Substitutions in a minibinder against a lipase

The target is a lipase with this sequence: MGRALRYIAFGDSLTVGTGDPTREGFTARYRGMAEAALGRSVVLRNAGTNGATSGELLQYLRNEGDLRRGLATSDIVTITAGGNDLIRSAMPYLKSRDTGVLKRSLRTFGGNLRQIVRYTQLPVPAGKSPLVILVGLYNPISMLPEAEFWIKRFNQQMERLQSRTVRYVDVYSAFKGAESRLISDDLFHPNAEGYKRIAECIAQSVPLTSLAGGGGH

The starting minibinder is: MTLQEKIEKLRGIAREYLSDPEIVETLNELLDEVAEMPEEEGEIYHRLLKAIAISFVYAEHGDYDSDLI

Backbone model:
């Protein structure tokens, strides 16, 4: 049996599992799915921060050297970010009706996320980068037509960062039309079934074949 | 709950749980606008303002009891 794989979940309230009464979120569920798929132990460290914007997440990485080193030396990283950027910029947008507010938020998010991902890709002595999984946004307020446009633009920033070691996971499609079943009573965060669905989207979308190889004899 | 009752509940949440007076004032101004909307439109924008307020509450207080919401 090979060494335990290290999984660090980094991000906002979605990484914490807010809205899930069991507190498992998608992270504990995905950890179990990864163990089953690989036949190896996977140890999860949850580094989620409730309510954090991408800028606040980036600042945490700049201030937390142990977390930065952990991310760069882990086997699997999941990242959730952007929902708080968008929802918090909605307030000044509603006051001004200036779409420049939302455009600036999108640009700032893209830049911050690129820097966060760069911290996971820093050179390490073993020459390996973690498998980094960027979890897309869903639309919790489907009746507001403007939200779809901006959420898709935020997701495009994540898609643009894809590489051999960085993968984007679409959850928008899984939540569309299923909001009443997948979103918690706060009408914003997923419930337990919603988090399970996110974990399933990750497991179905991202093959773990790069991690399946054992050591030598 | 009626839209007006939802609006007043959200004002109460903002007053009790948010410490930045500029955020509270802005939320109340936007809620004043929602109160003047047709009911169907007002329900949509109240839901958006609730999501905004919840984001600030979680940022300030961390994980919080669902009874607030």
């Amino acid at each position: 049996m090979g060494r335990a794989l290290r999984y660090i979940a980094f991000g906002d309230s979605l990484t914490v599992g807010t809205g899930d009464p069991t507190r498992e979120g998608f992270t504990a569920r995905y950890r179990g799915m990864a163990e089953a798929a690989l036949g190896r132990s996977v140890v999860l460290r949850n580094a989620g921060t409730n309510g954090a914007t991408s800028g606040e997440l980036l600042q945490y990485l700049r201030n937390e050297g142990d977390l930065r080193r952990g991310l760069a030396t882990s086997d699997i990283v999941t990242i959730t970010a952007g929902g708080n950027d968008l929802i918090r910029s909605a307030m000044p947008y509603l006051k001004s009706r200036d779409t420049g507010v939302l455009k600036r938020s999108l640009r700032t998010f893209g830049g911050n996320l690129r820097q966060i991902v760069r911290y996971t890709q820093l050179p390490v002595p073993a020459g390996k980068s973690p498998l980094v999984i960027l979890v897309g946004l869903y639309n919790p307020i489907s009746m507001l037509p403007e939200a779809e446009f901006w959420i898709k633009r935020f997701n495009q920033q994540m898609e643009r960062l894809q590489s051999r070691t960085v993968r984007y996971v679409d959850v928008y499609s899984a939540f569309k039309g299923a909001e009443s079943r997948l979103i918690s009573d706060d009408l914003f965060h997923p419930n337990a079934e919603g988090y399970k669905r996110i974990a399933e989207c990750i497991a179905q979308s991202v093959p773990l074949t790069s991690l399946a190889g054992g050591g030598g004899h | 709950m009626t839209l007006q009752e939802k609006i007043e509940k959200l004002r109460g949440i903002a007053r009790e749980y948010l410490s930045d007076p500029e955020i509270v004032e802005t939320l109340n101004e936007l809620l004043d606008e929602v109160a003047e909307m047709p009911e169907e439109e007002g329900e949509i924008y109240h839901r958006l303002l609730k999501a905004i307020a919840i984001s600030f509450v979680y940022a300030e207080h961390g994980d919080y009891d669902s009874d607030l919401i």

All structures and outcomes here are computed predictions, and none has been confirmed by experiment.

The first mutant carries I54Y in the binder's third helix, where isoleucine only grazes the target's D186 and H189. When it is modeled, the complex is about as stable as before. Tyrosine rests against D186 to no evident advantage, and the starting design remains the running best.

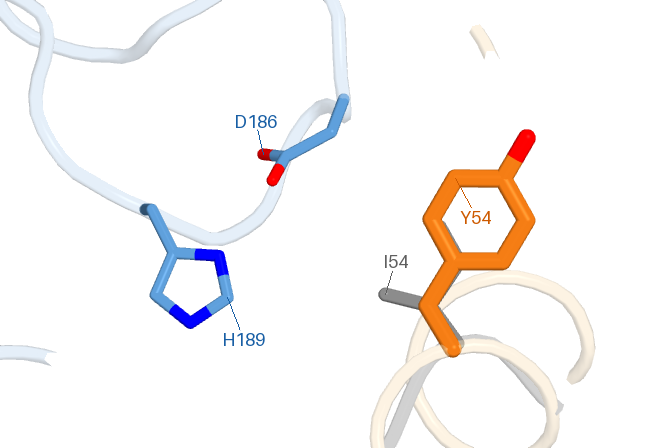
I54Y near D186 and H189, with the old side chain gray, the new one orange and target residues blue. The close-ups each come from a single predicted structure, whose polar contacts are dashed; the discussion ignores those that don't recur across predictions.

The next mutant combines L30K, L48V and I54K. L30, in the second helix, lies against the target's M91, L94 and K95, and L48, in the third, against its L94 and I141. Predicted binding drops sharply. No reliable pose emerges, so lost hydrophobic packing is only a plausible cause.

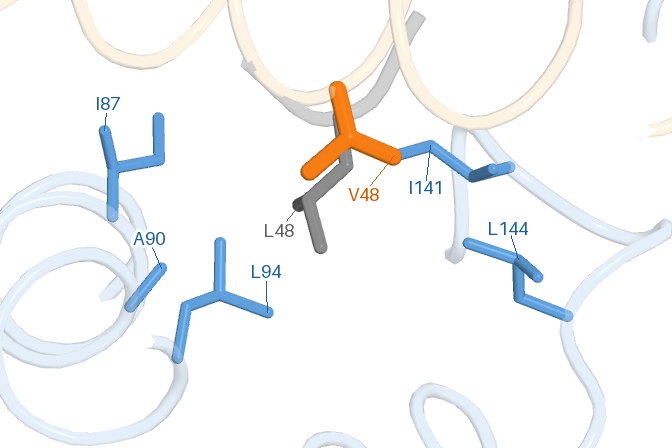
L48V among the target's I87, A90, L94, I141 and L144.

S55L replaces a third-helix serine that hydrogen bonds to the target's N84. It greatly weakens predicted affinity. The binder sits differently, with leucine against the target's F188, suggesting that the original arrangement cannot accommodate a larger, nonpolar side chain here.

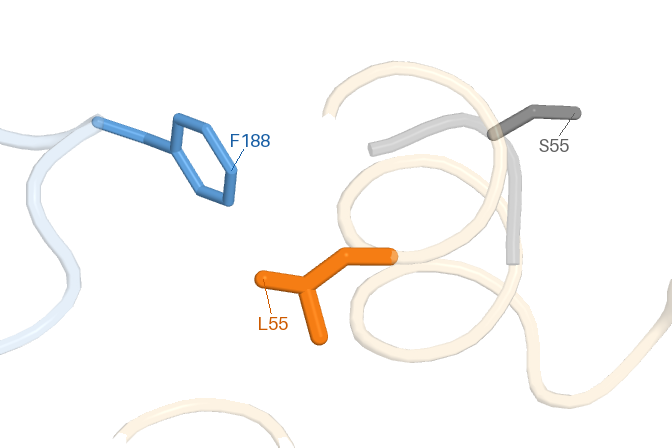
S55L near the target's F188, with the old binder laid onto the new pose.

G62P changes a loop glycine that just brushes the target's N50. It is predicted to strengthen binding and joins the running best. The backbone at 62 now hydrogen bonds to N50, and binder S55 to the target's R88, although binder A59 and I69 lose contacts. Proline restricts backbone motion and may hold the loop in a useful shape.

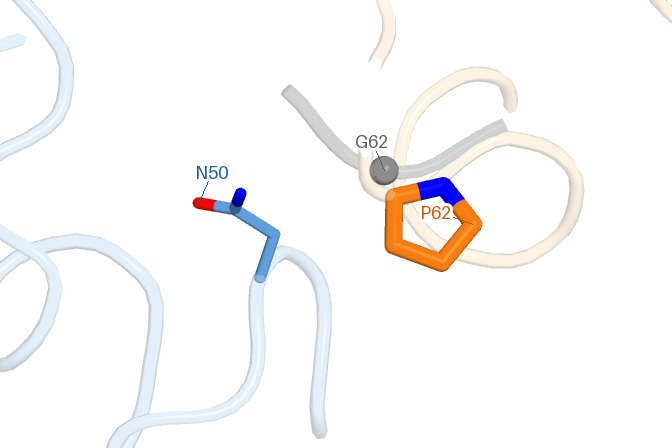
G62P beside the target's N50.

A51Q lengthens a third-helix residue that sits against the target's I87 and F188. The modeled complex is essentially unaffected, so the substitution is set aside. Glutamine keeps those contacts, reaches the target's I141 and hydrogen bonds to its L187 backbone. However, binder R47 loses its bond to the target's P140 backbone, perhaps cancelling the gain.

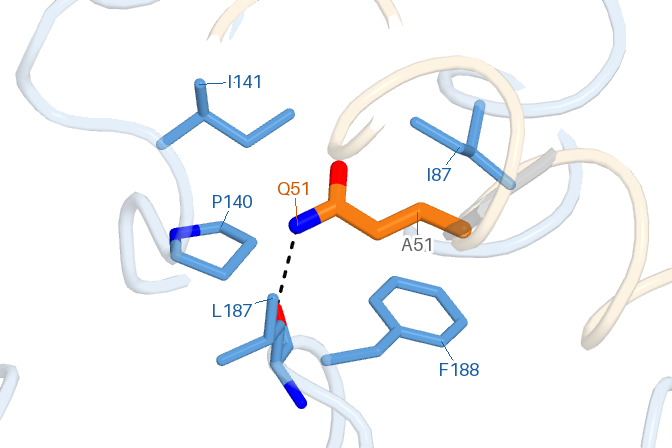
A51Q among the target's I87, P140, I141, L187 and F188.

S55Y replaces the serine that now bonds to both N84 and R88 of the target. Binding falls steeply, per the model. Tyrosine touches the target's G51, N84, I87 and R88 and still bonds to R88, but binder R47, A51 and Y58 each lose packing. The ring probably wedges the surfaces apart, gaining contacts at its neighbors' expense.

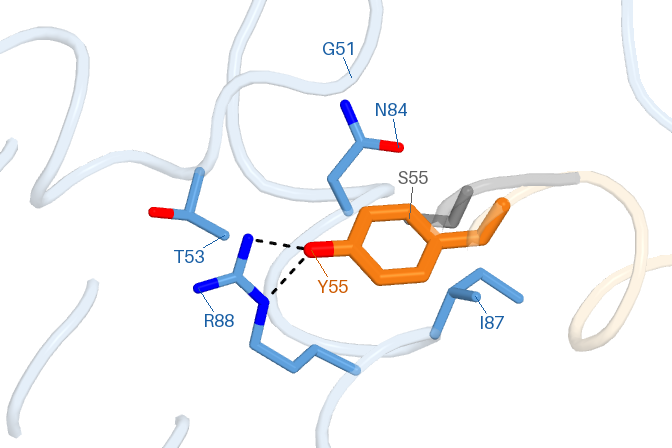
S55Y among the target's G51, T53, N84, I87 and R88.

Y45I removes a third-helix ring lying against the target's L94 and L144. Predicted affinity stays about the same, and the running best keeps tyrosine. Isoleucine makes no lasting contact, while binder L48 picks up the target's A90, so the ring appears dispensable.

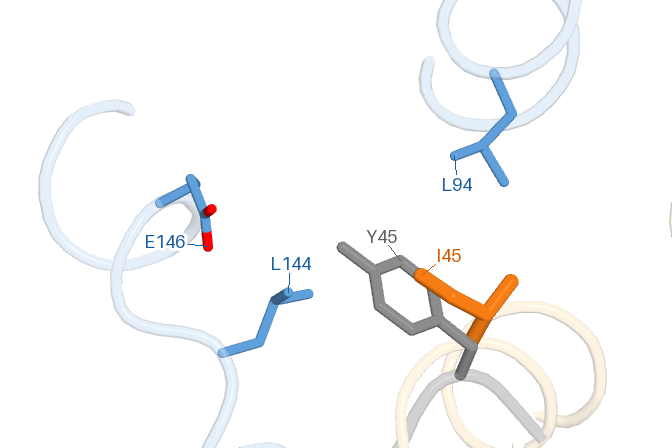
Y45I near the target's L94, L144 and E146.

Y58L replaces a ring late in the third helix that touches the target's T18, N50 and H189. The computation predicts stronger binding, and this mutant becomes the running best. Leucine keeps only N50, but binder I54 now meets the target's F188, A59 meets its G51, and S66 hydrogen bonds to its D186. A smaller side chain may let the surrounding helix and loop settle closer.

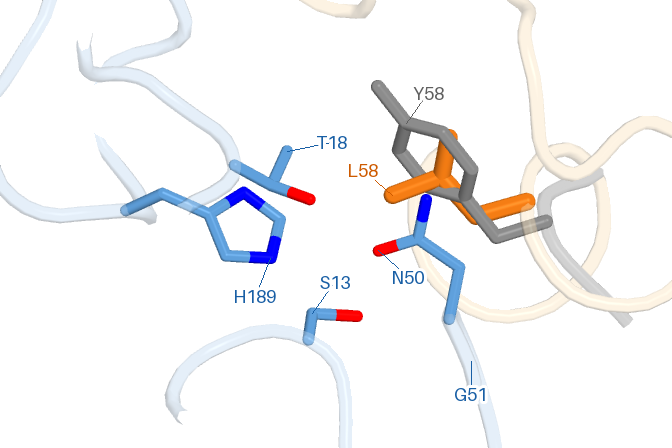
Y58L among the target's T18, N50, G51 and H189.

L30E, R47P and L58F come together. L30 touches the target's L94 and K95, R47 bonds to its P140 and L187 backbone, and L58 touches its N50. When modeled, the complex is strongly destabilized. Glutamate scarcely reaches the old partners, proline loses the hydrogen bonds, and phenylalanine resumes the earlier tyrosine's contacts while binder I54 leaves the target's F188. Proline may also distort the third helix, but the blame cannot be apportioned.

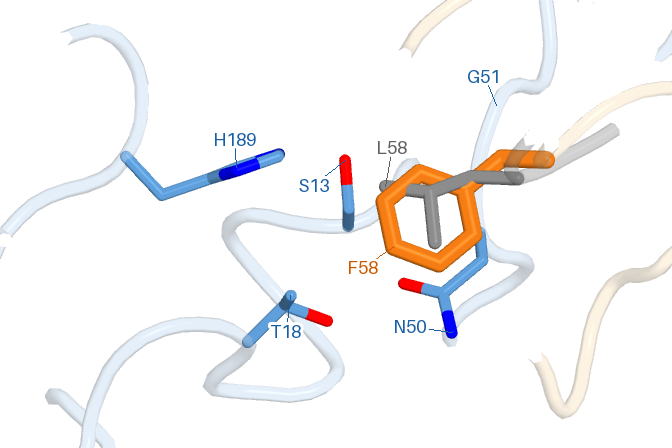
L58F among the target's T18, N50, G51 and H189.

L30W alone enlarges the residue facing the target's L94 and K95. Modeled binding drops a long way. Tryptophan retains both partners, while binder T26 loses K95. Crowding is possible, though so small a change in contacts does not explain so large an effect.

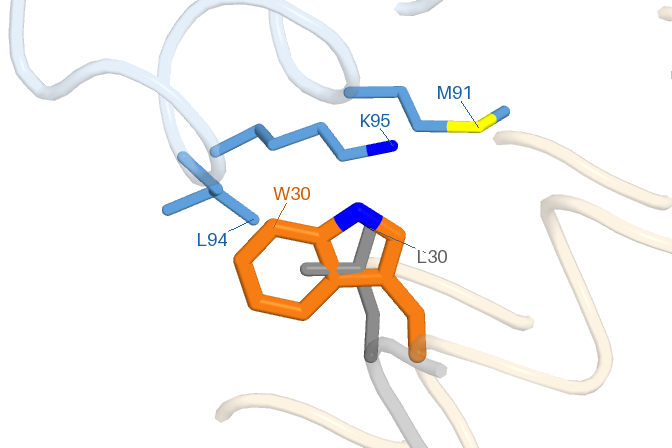
L30W beside the target's M91, L94 and K95.

Another mutant carries L27Y, I54T and S55T. L27 rests on the target's M91, I54 on its D186 and F188, and S55 bonds to its N84 and R88. The combination weakens predicted affinity, despite new contacts elsewhere, including a salt bridge from binder E33 to the target's K95. Tyrosine keeps M91, but T54 loses D186, and T55 loses the R88 bond while touching the target's I87. Either loss could contribute.

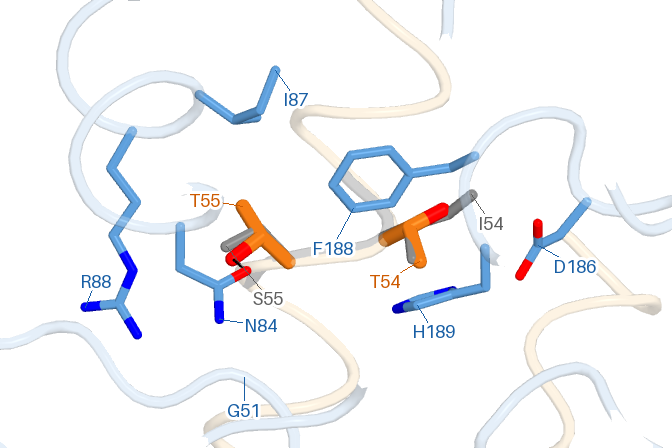
S55T and I54T near the target's N84, I87, R88, D186 and F188.

L27E, S55V and F56I alter the same leucine and serine, plus a phenylalanine lying against the target's R88 and M91. Together they are predicted to weaken binding. Glutamate still touches M91, valine packs in serine's place without its hydrogen bonds, and isoleucine has no stable contact. Losing the hydroxyl or the ring may matter, as may placing a charge beside methionine.

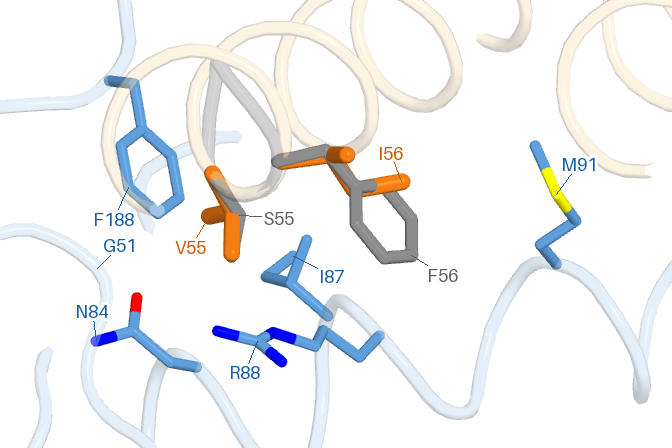
S55V and F56I near the target's N84, I87, R88, M91 and F188.

F56L, L58Y and S66D change that phenylalanine, the leucine on the target's N50, and the loop serine bonded to its D186. The modeled complex is destabilized. L56 keeps the target's R88 but loses its M91, Y58 regains its former contacts as binder A59 leaves the target's G51, and D66 disengages. Repulsion between the new aspartate and D186 is one possible contributor.

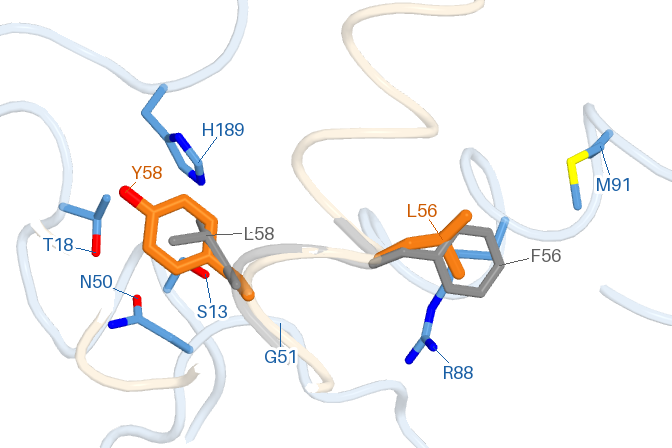
L58Y and F56L near the target's T18, N50, R88, M91 and H189.

N28S changes a second-helix residue with no lasting target contact. Binding holds steady, per the model, and the running best is unchanged. Serine makes no contact either, as expected for a position outside the interface.

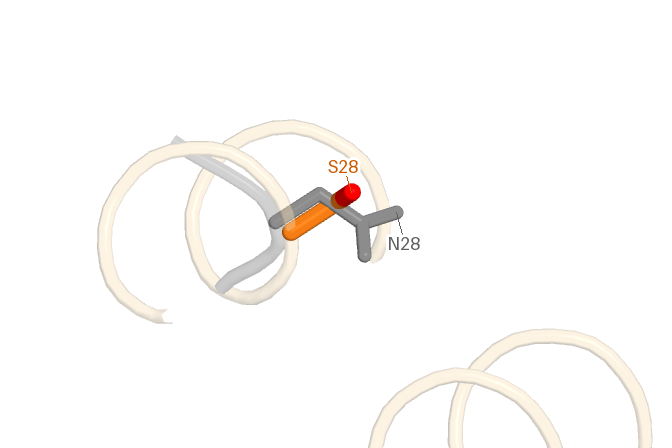
N28S, with no target residue close enough to draw.

Y17K, A51Q and D67A are combined next. Y17, in the first helix, has no regular partner, and A51 touches the target's I87 and F188. Loop residue D67 hydrogen bonds to the target's S184 and the backbone of its D185 and D186, close to those aspartates' negative charges. The set improves predicted affinity and becomes the running best.

K17 stays off the target, A67 only skims the aspartates, and Q51 packs against the target's I87, P140 and F188 while bonding to its P140 and L187 backbone. Relief of charge repulsion and glutamine's new bonds are both plausible causes. A51Q alone makes little difference in the earlier background, so its role here is uncertain.

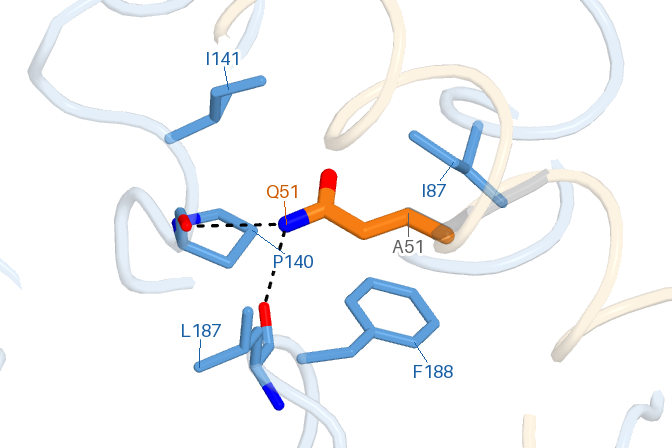
A51Q with the target's I87, P140, I141, L187 and F188.

P62Y replaces the loop proline whose backbone bonds to the target's N50. It is predicted to weaken binding. That bond survives, but binder S66 loses the target's D186 while binder Y64 takes it up, and binder K50 leaves the target's L187. This fits the idea that proline helps by shaping the loop, which neither glycine nor tyrosine constrains as tightly.

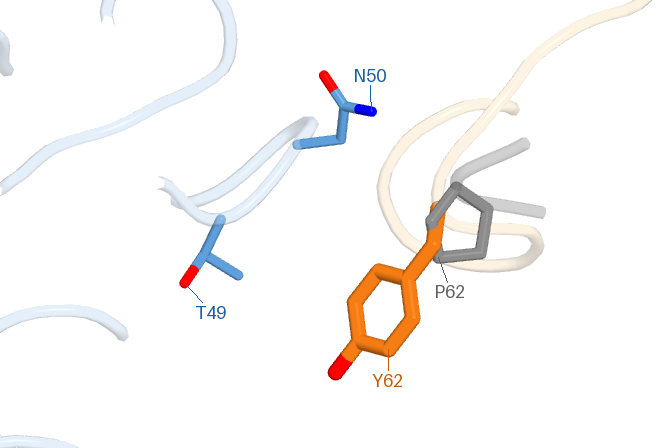
P62Y beside the target's T49 and N50.

The overall best carries Y17K, A51Q, Y58L, G62P and D67A. It has a confidently modeled interface and is predicted to bind far better than the start. Its sequence is: MTLQEKIEKLRGIAREKLSDPEIVETLNELLDEVAEMPEEEGEIYHRLLKQIAISFVLAEHPDYDSALI

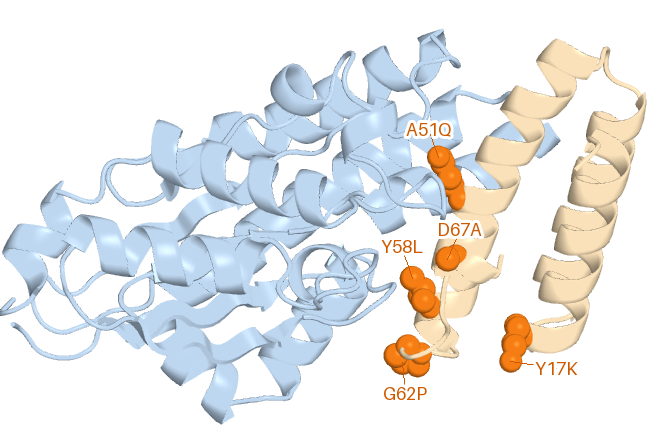
The final complex, with the target pale blue, the binder pale orange and side chains that differ from the start as orange spheres.

Against this lipase, the predictions favor a hydrophobic face covering the target's I87, M91, L94, I141 and L144. The binder supplies it through I23, L27, L30, I44, L48, I52 and F56, with E29 pairing with the target's K95. Several of these positions are never varied, so their importance is inferred from contacts. Long polar side chains at binder positions 47 and 51 reach the target's P140 and L187 backbone. The predictions also favor a small serine at 55 for the target's N84 and R88, leucine over an aromatic ring at 58, proline at 62 and, less certainly, uncharged residues at 66 and 67.

Binder positions 28 and 45 tolerate the substitutions tried, and 54 accepts tyrosine. The clearest things to avoid are bulk at 55 and tryptophan at 30. The combined mutants also caution against charge at 30, proline at 47, smaller side chains at 48 and 56, and acidic residues facing the target's D185 and D186.